# A nanobody against an Ltp-like helical domain

A tyrosine on one of the target's helices meets a whole run of the starting nanobody's CDR2 loop, through both packing and backbone hydrogen bonds. The target is the Ltp-like helix-turn-helix domain protein of Oceanobacillus, a putative surface-exposed lipoprotein. Every structure and binding change here comes from computation, with nothing measured at the bench.

Target sequence: MSVSQENAIRQAESYLDFSAFSKSGLIEQLEYEGFSKEDATFAVENIEVDWRAQAVLHAESYLDFSGFSRSGLIDQLLYEGHSEADANYAAEQVGL

Starting nanobody: EVQLVESGGGLVQAGGSLRLSCVASGIGAGLFRVAWYRQPPGNERDWVATIRGDKTNYADSVKGRFTVSRDNAKNTLYLQMNSLEPEDTATYYCWDLTKDIWGQGTLVTVSS

Predicted complex (target, then binder):
Amino acid sequence: MSVSQENAIRQAESYLDFSAFSKSGLIEQLEYEGFSKEDATFAVENIEVDWRAQAVLHAESYLDFSGFSRSGLIDQLLYEGHSEADANYAAEQVGL
Amino acid sequence: EVQLVESGGGLVQAGGSLRLSCVASGIGAGLFRVAWYRQPPGNERDWVATIRGDKTNYADSVKGRFTVSRDNAKNTLYLQMNSLEPEDTATYYCWDLTKDIWGQGTLVTVSS
């Protein structure tokens, strides 16, 4: 594992401490920070993340500050890069 | 420490337009994942739009009237509001979702 790959992993773990992400969204965030696509993808694939649980946390963060319809929340979670299955699951878990 | 400051609010007639800014300053001040929220007087905050990179999603109530854009060189996000209605009266906030920080808000008043 390269120093760049180790740094990408540390950055990914740090972001997950503050915010919820989809898998694709976290890769994009790391690319924005200047990591190559290869290193960002490696980092996200080499950390253990429950992406379905991330969808639930993501839904909760939106609902903390606004109401949403079920279809509106699902649309927003799909926009964020969550799978349709995970977006539907998250909506059900937050009571929509 | 990163700070967000909204500006550009004011009084505008119904049917009018206004452009809001959200400026990030401080170390690590890039704007990648940012949402606009608004809080009408005496009500809870409502989600307006989110931008992630160059991809934007909007609440149904503002689709076709509001547009989010970004100027990365200035660390600034814009909300262009057209065809304003009295129901758009609110304090508008930007929220950096990655850093979990909010601006202090800018007031928009739309008179009939």

Numbering runs sequentially along each chain and follows no antibody scheme. That tyrosine is target Tyr79. Each trial makes substitutions in the parent, the best nanobody so far, and replaces it only if predicted binding improves.

## CDR1 and its neighbouring loops

Trial 1. What follows from changing phenylalanine 32 to lysine and arginine 33 to methionine? Phe32 rests on target Glu28, Gln29 and Tyr32. Arg33 lies against target Phe21 and hydrogen-bonds to Ser19 and the Ala20 backbone.

Prediction: Binding weakens sharply, and no reliable complex emerges. Losing either the ring or arginine's hydrogen bonds could be responsible.

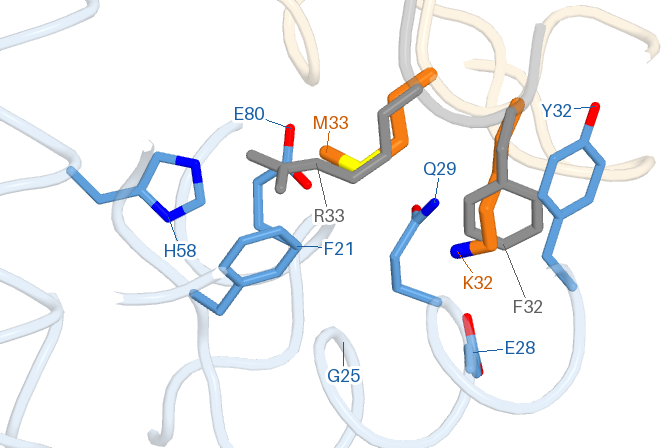
Phenylalanine 32 to lysine and arginine 33 to methionine near target Phe21, Gln29 and Tyr32, with old side chains gray, new ones orange and target residues blue. Only one of the repeated predictions is pictured each time, with dashes for its possible hydrogen bonds; a bond that most other predictions lack is treated as absent in the text.

Trial 2. How does the binder fare with leucine 31 to isoleucine, phenylalanine 32 to serine and threonine 50 to serine? The Leu31 backbone hydrogen-bonds to target Tyr32, which Phe32 also touches. Thr50 hydrogen-bonds to target Tyr62 and Gln76 and holds Tyr79 by packing and a backbone bond.

Prediction: The set is harmful. Ile31 makes no lasting contact, and Ser32 touches target Tyr32 and bonds to Gln29 but leaves Glu28. Ser50 loses the bond to target Tyr62, as does binder Trp47 its packing there. The smaller serines probably fill the interface less well, despite added CDR2 contacts with target Tyr79 and Glu80.

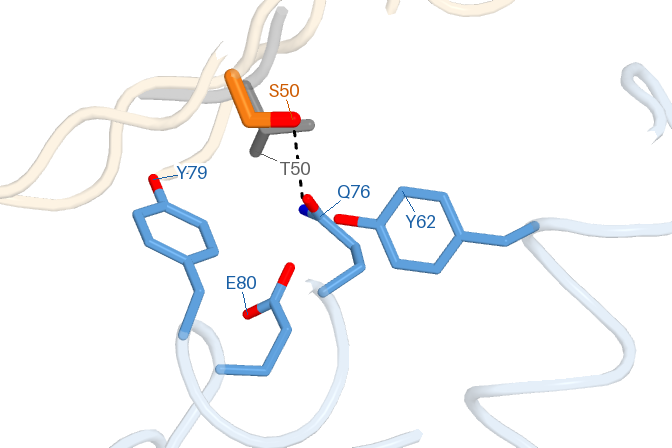
Threonine 50 to serine, with target Tyr62, Gln76 and Tyr79.

Trial 3. What about glycine 30 to arginine, arginine 52 to lysine and aspartate 100 to asparagine? Gly30 grazes target Tyr32, and Asp100 grazes target Phe18. Arg52 forms a salt bridge with target Glu28 and backbone hydrogen bonds with Tyr79.

Prediction: Binding weakens, and the binder's placement becomes uncertain. Lysine keeps the charge at 52 and the other positions hardly touch the target, so the contacts offer no clear explanation.

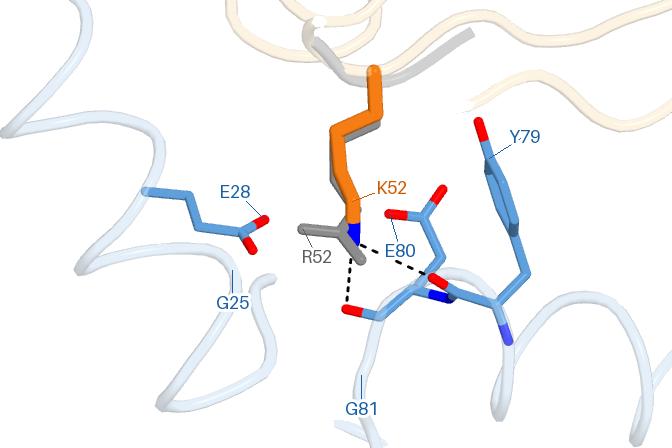
Arginine 52 to lysine, with target Glu28, Tyr79 and Glu80.

Trial 4. What comes of threonine 56 to isoleucine and aspartate 100 to proline? The old residues only brush target Tyr79 and Phe18, respectively.

Prediction: The pair is very harmful, leaving no dependable binding mode. Proline restricts the backbone, so it may distort CDR3 even from the edge of the interface.

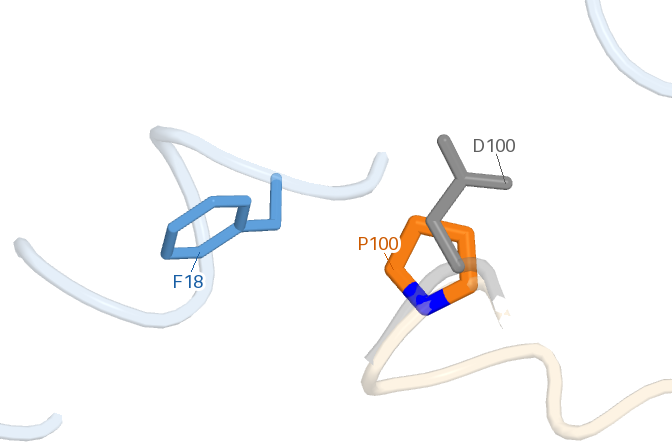
Aspartate 100 to proline, with target Phe18.

Trial 5. What is the effect of glycine 30 to serine, phenylalanine 32 to asparagine and threonine 50 to tyrosine? Gly30 is near target Tyr32, Phe32 packs against it, and Thr50 sits among target Tyr62, Gln76 and Tyr79.

Prediction: Binding is much weaker, with no trustworthy structure. Tyrosine may be too large for threonine's niche, while asparagine gives up the broad nonpolar face at 32.

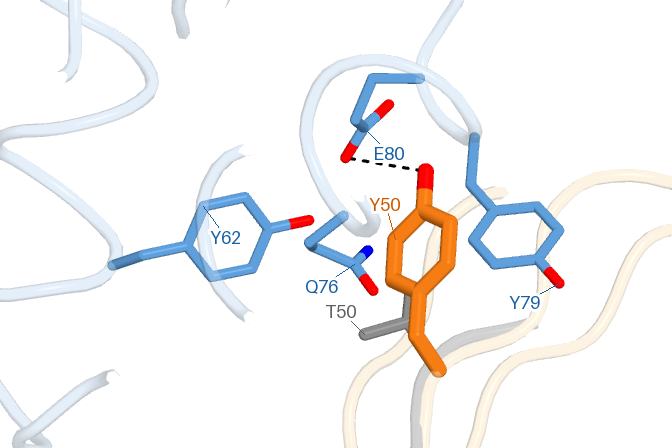
Threonine 50 to tyrosine, with target Tyr62, Gln76 and Tyr79.

Trial 6. How does CDR1 respond to glycine 30 to leucine, leucine 31 to methionine and arginine 33 to valine? Gly30 and the Leu31 backbone meet target Tyr32, while Arg33 reaches target Ser19, Ala20 and Phe21.

Prediction: These substitutions do great harm, and the complex is poorly defined. Valine, like the earlier methionine, cannot hydrogen-bond through its side chain, which may matter at 33.

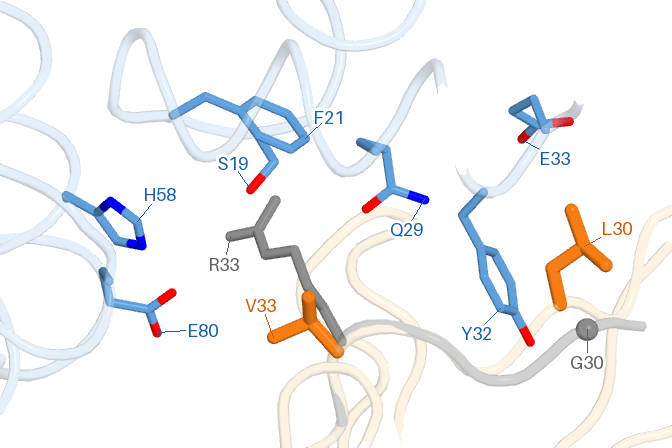
Arginine 33 to valine and glycine 30 to leucine, with target Ser19, Phe21 and Tyr32.

## CDR3 and its neighbouring loops

Trial 7. What happens with glycine 30 to aspartate and leucine 97 to tryptophan? Gly30 skims target Tyr32. Leu97 leans on target Tyr62 and bonds through its backbone to Ser19.

Prediction: Binding weakens. Asp30 touches target Tyr32 but approaches the like-charged Glu33. Trp97 keeps the backbone bond and trades target Tyr62 for Ser19, Ala20, Phe21 and His58. Binder Arg33 gains a salt bridge to target Glu28, but binder Trp47 leaves target Tyr62 and binder Leu31 loses its hydrogen bond. Repulsion and the bulky ring may outweigh the gains.

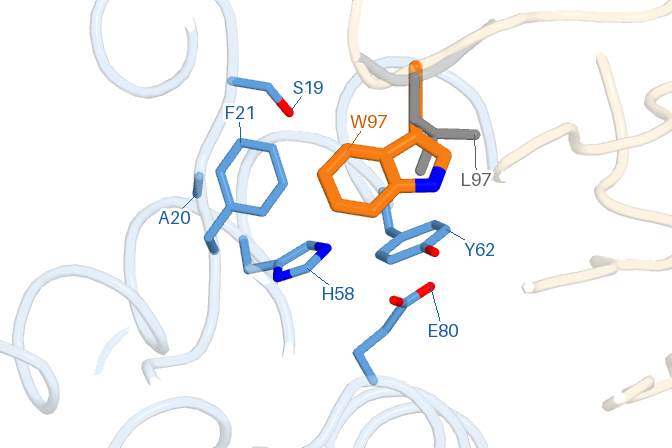
Leucine 97 to tryptophan, with target Ser19, Phe21, His58 and Tyr62.

Trial 8. What do arginine 52 to glutamine and threonine 98 to valine do? Arg52 pairs with target Glu28. Thr98 packs against target Tyr15 and Gln29 and hydrogen-bonds to the latter.

Prediction: They weaken binding greatly, and no convincing arrangement remains. Neutral glutamine cannot form the salt bridge, a plausible cause, though valine's share is unknown.

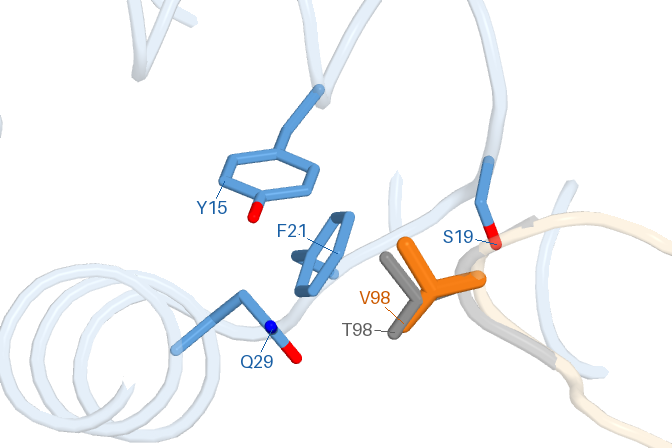
Threonine 98 to valine, with target Tyr15, Phe21 and Gln29.

Trial 9. What of phenylalanine 32 to lysine with threonine 98 to leucine? Both old residues touch target Gln29, with Phe32 also on target Glu28 and Tyr32, and Thr98 on target Tyr15.

Prediction: The combination is very harmful, and the binder finds no clear position. Lys32 recurs from trial 1, which casts suspicion on it without clearing leucine.

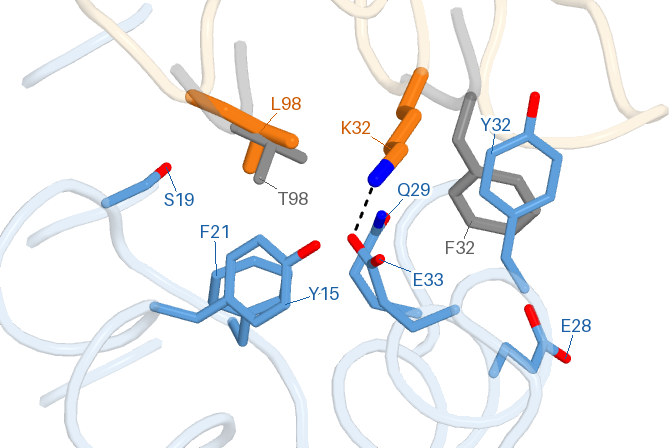
Threonine 98 to leucine and phenylalanine 32 to lysine, with target Tyr15, Gln29 and Tyr32.

Trial 10. Where do arginine 52 to lysine, tryptophan 95 to phenylalanine and leucine 97 to asparagine lead? The old side chains meet target Glu28, Ser61 and Tyr62, respectively.

Prediction: Together they are harmless, with binding about unchanged, so the parent stays. Lys52 preserves the salt bridge, Phe95 packs on target Phe65, and Asn97 keeps only the backbone bond to target Ser19. Several contacts with target Tyr62 disappear, perhaps offset by a new salt bridge from binder Arg33 to target Glu80. Lysine can apparently serve at 52 in this setting.

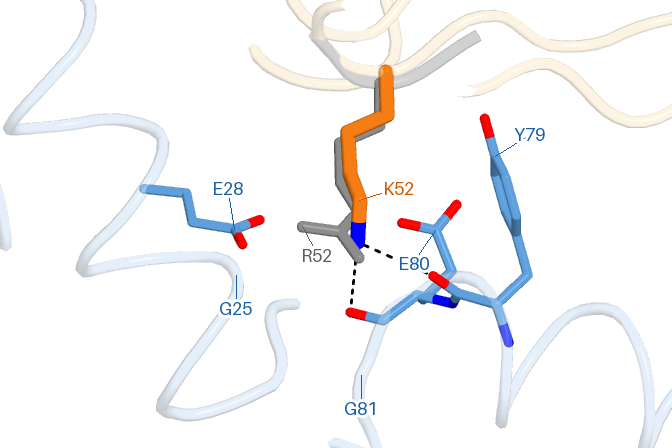
Arginine 52 to lysine, with target Glu28, Tyr79 and Glu80.

## CDR2 and the surface around target Tyr79 and Glu80

Trial 11. What results from threonine 50 to proline and isoleucine 51 to proline? Thr50 bonds to target Tyr62, Gln76 and Tyr79, while Ile51 only grazes that last residue.

Prediction: Binding weakens drastically, without a credible complex. Prolines lack both a hydroxyl and a backbone NH, and consecutive ones probably deform the strand facing target Tyr79.

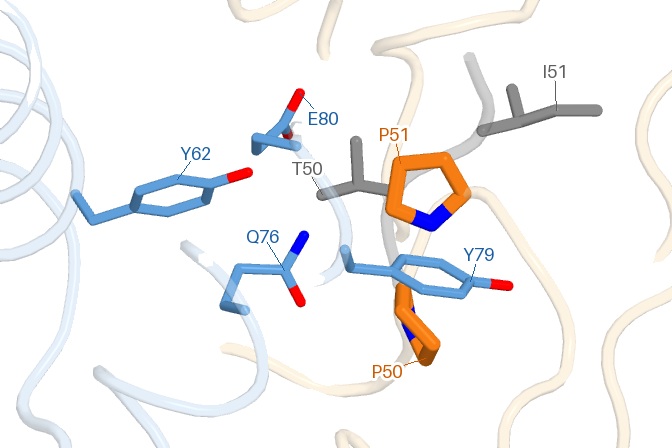
Threonine 50 to proline and isoleucine 51 to proline, with target Tyr62, Gln76 and Tyr79.

Trial 12. How do arginine 33 to tyrosine and threonine 56 to isoleucine fare? Arg33 touches target Ser19, Ala20 and Phe21, and Thr56 brushes target Tyr79.

Prediction: Binding strengthens, and both substitutions enter the new parent. Tyr33 packs against target Phe21 and Glu80 and hydrogen-bonds to His58 and Glu80. Binder Arg52 also draws onto target Glu80, although binder Leu97 leaves target Tyr62 and binder Leu31 loses its hydrogen bond. Ile56 still hardly touches the target, so the likelier contributor is tyrosine, whose ring and hydroxyl suit this partly aromatic, partly polar patch.

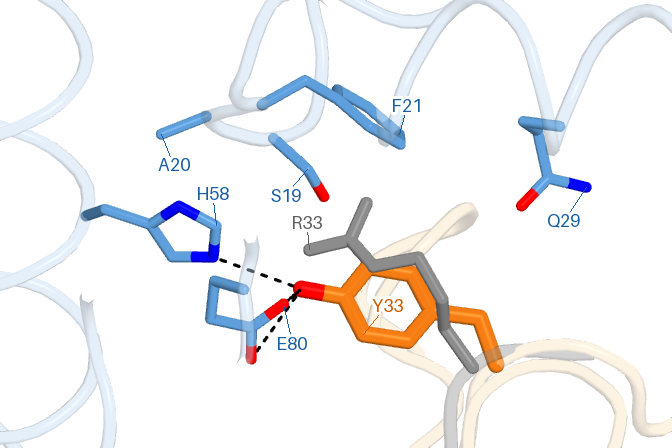
Arginine 33 to tyrosine, with target Phe21, His58 and Glu80.

Trial 13. What follows from arginine 52 to lysine, asparagine 57 to aspartate and lysine 99 to glutamate? Arg52 now bridges target Glu28 and Glu80. Asn57 hydrogen-bonds to target Asp75 and Gln76 and lies on Tyr79, while Lys99 skims target Phe18.

Prediction: The set is very harmful, and no reliable pose is found. Asp57 would put negative charge beside target Asp75, and Glu99 adds more against an acidic target, so repulsion is a reasonable guess.

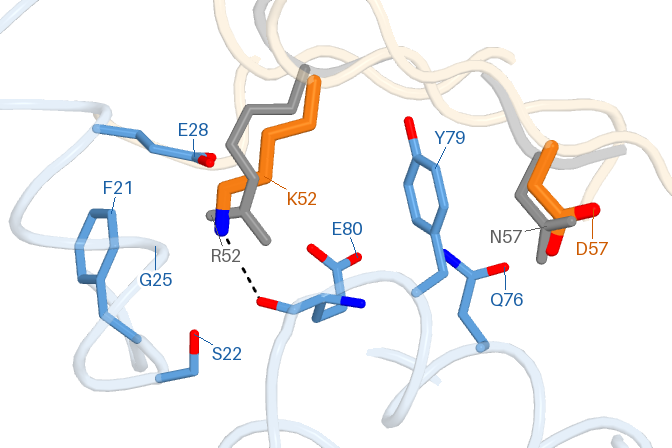
Arginine 52 to lysine and asparagine 57 to aspartate, with target Glu28, Gln76, Tyr79 and Glu80.

Trial 14. What about glycine 30 to methionine, arginine 52 to histidine and asparagine 57 to histidine? Gly30 is near target Tyr32, Arg52 pairs with target Glu28 and Glu80, and Asn57 bonds to target Asp75 and Gln76.

Prediction: Binding falls steeply, and the interface is left undefined. Short and mostly neutral, histidine probably cannot replace arginine's salt bridges, and its ring may fit poorly at 57.

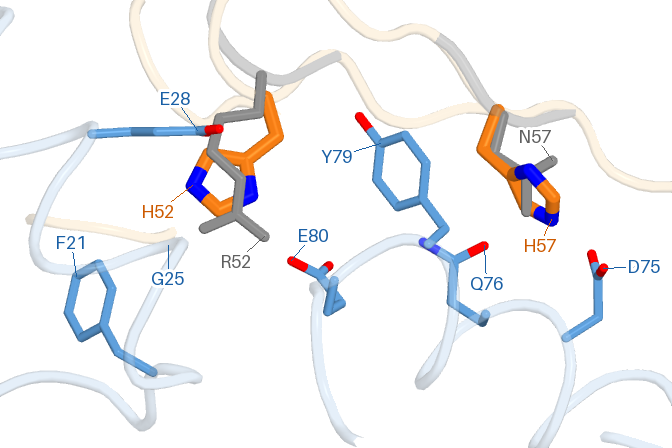
Arginine 52 to histidine and asparagine 57 to histidine, overlaid on the parent's pose, with target Glu28, Asp75, Gln76 and Glu80.

## The surface around target Phe21 and Gln29

Trial 15. What comes of phenylalanine 32 to histidine, tyrosine 33 to arginine and leucine 97 to valine? Phe32 covers target Glu28, Gln29 and Tyr32, Tyr33 engages target Phe21, His58 and Glu80, and the Leu97 backbone bonds to target Ser19.

Prediction: The changes are severely harmful, with no dependable complex. Restoring arginine presumably forfeits tyrosine's contacts, but the starting design carries Arg33, so the more polar His32 or shorter Val97 probably contributes.

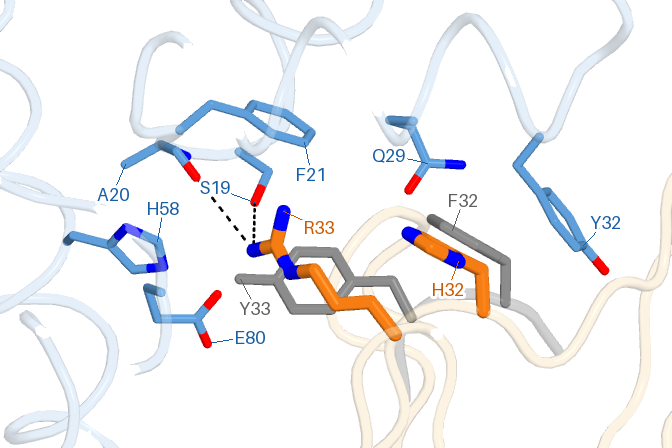
Tyrosine 33 to arginine and phenylalanine 32 to histidine, with target Phe21, Tyr32, His58 and Glu80.

Trial 16. What is the effect of isoleucine 51 to aspartate and threonine 98 to histidine? Ile51 grazes target Tyr79. Thr98 touches target Tyr15 and hydrogen-bonds to Gln29 and, through its backbone, Ser19.

Prediction: Binding is far weaker, and the placement is unreliable. Position 51 usually faces the nanobody's core, where a charge could upset the fold, and histidine may crowd the space at 98.

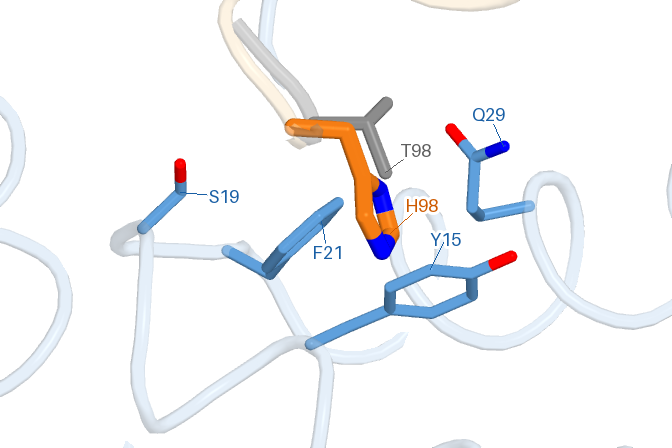
Threonine 98 to histidine, overlaid on the parent's pose, with target Tyr15, Phe21 and Gln29.

Trial 17. What happens with glycine 30 to lysine, leucine 97 to phenylalanine and threonine 98 to isoleucine? Gly30 skims target Tyr32, Leu97 bonds to target Ser19, and Thr98 meets target Tyr15, Ser19 and Gln29.

Prediction: The set is helpful, and all three pass into the new parent. Lys30 packs against target Tyr32, and Phe97 regains target Tyr62 while keeping the backbone bond. Ile98 gives up threonine's hydrogen bonds but packs on target Tyr15, Phe21 and Gln29. Fuller coverage of aromatic surface probably explains the gain, though no substitution can be credited alone.

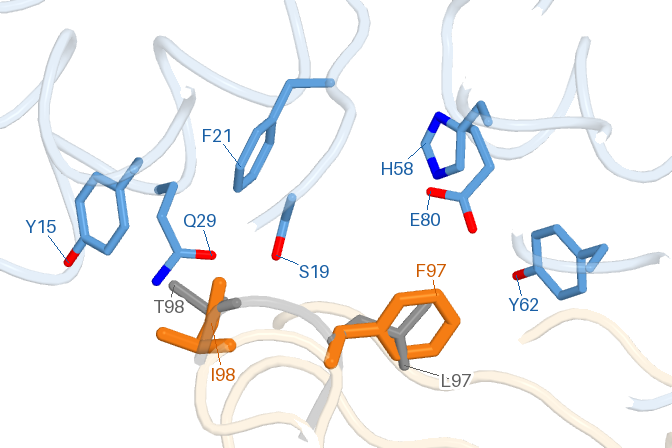
Threonine 98 to isoleucine and leucine 97 to phenylalanine, with target Tyr15, Phe21, Gln29 and Tyr62.

Trial 18. How does the binder take phenylalanine 32 to tyrosine and asparagine 57 to valine? Phe32 rests on target Gln29 and Tyr32, and Asn57 bonds to target Asp75 and Gln76.

Prediction: Binding weakens greatly, and no clear complex forms. Valine cannot make asparagine's side-chain hydrogen bonds, which seems a larger disturbance than the added hydroxyl at 32.

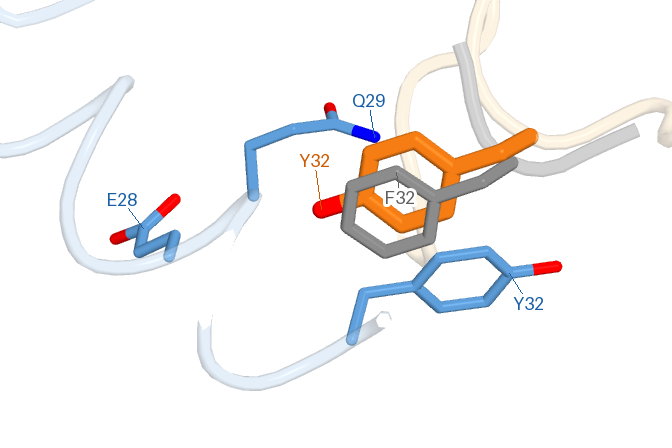
Phenylalanine 32 to tyrosine, with target Glu28, Gln29 and Tyr32.

Trial 19. What do asparagine 57 to glutamine and isoleucine 98 to leucine do? Asn57 meets target Asp75, Gln76 and Tyr79, while Ile98 sits against target Tyr15, Phe21 and Gln29.

Prediction: They are very harmful, leaving the pose in doubt. Both preserve chemistry while altering length or branching, which suggests that at least one position needs a precise shape.

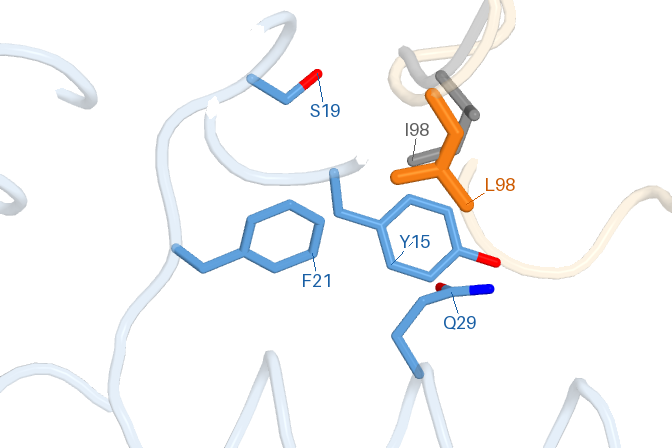
Isoleucine 98 to leucine, with target Tyr15, Phe21 and Gln29.

## What this target wants

The best design comes from trial 17 and carries Lys30, Tyr33, Ile56, Phe97 and Ile98. It is predicted to bind far better than the starting nanobody, though its modelled interface is only moderately certain.

Final sequence: EVQLVESGGGLVQAGGSLRLSCVASGIGAKLFYVAWYRQPPGNERDWVATIRGDKINYADSVKGRFTVSRDNAKNTLYLQMNSLEPEDTATYYCWDFIKDIWGQGTLVTVSS

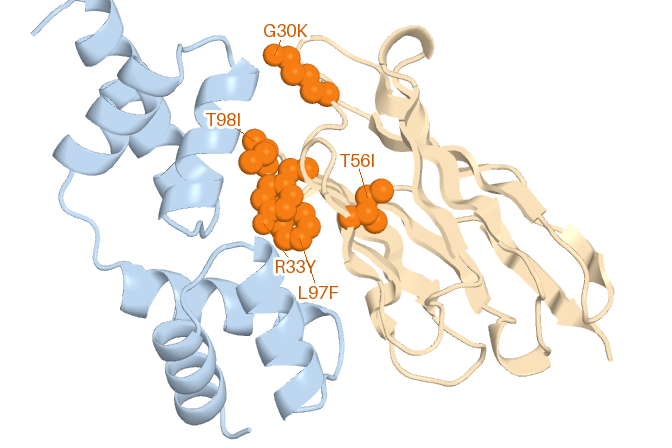
The final complex, with the target pale blue, the binder pale orange and side chains that differ from the start as orange spheres.

Because every trial combines substitutions, preferences at single positions are inferences. In CDR1, the predictions favor Lys30 and Phe32 against target Tyr32, and at 33 a hydrogen-bonding ring that reaches target Phe21, His58 and Glu80. In CDR3, they favor Phe97 on target Tyr62 and Ile98 against target Tyr15 and Phe21.

Around target Tyr79, they favor an intact CDR2 backbone, a small hydroxyl-bearing Thr50, a long positive side chain at 52 for target Glu28 and Glu80, and asparagine's short amide at 57 for target Asp75 and Gln76. Binder Lys55 also pairs with target Glu28. Binder Tyr37, Trp47, Trp95 and Trp102 supply aromatic packing around target Phe65 and Phe68, although of these only 95 is varied.

The predictions argue against new acidic residues near the target's carboxylates, prolines at 50, 51 or 100, neutral residues at 52 and aliphatic ones at 33. Every variant that replaces binder Phe32 or Asn57 is predicted to bind worse, so those are best kept.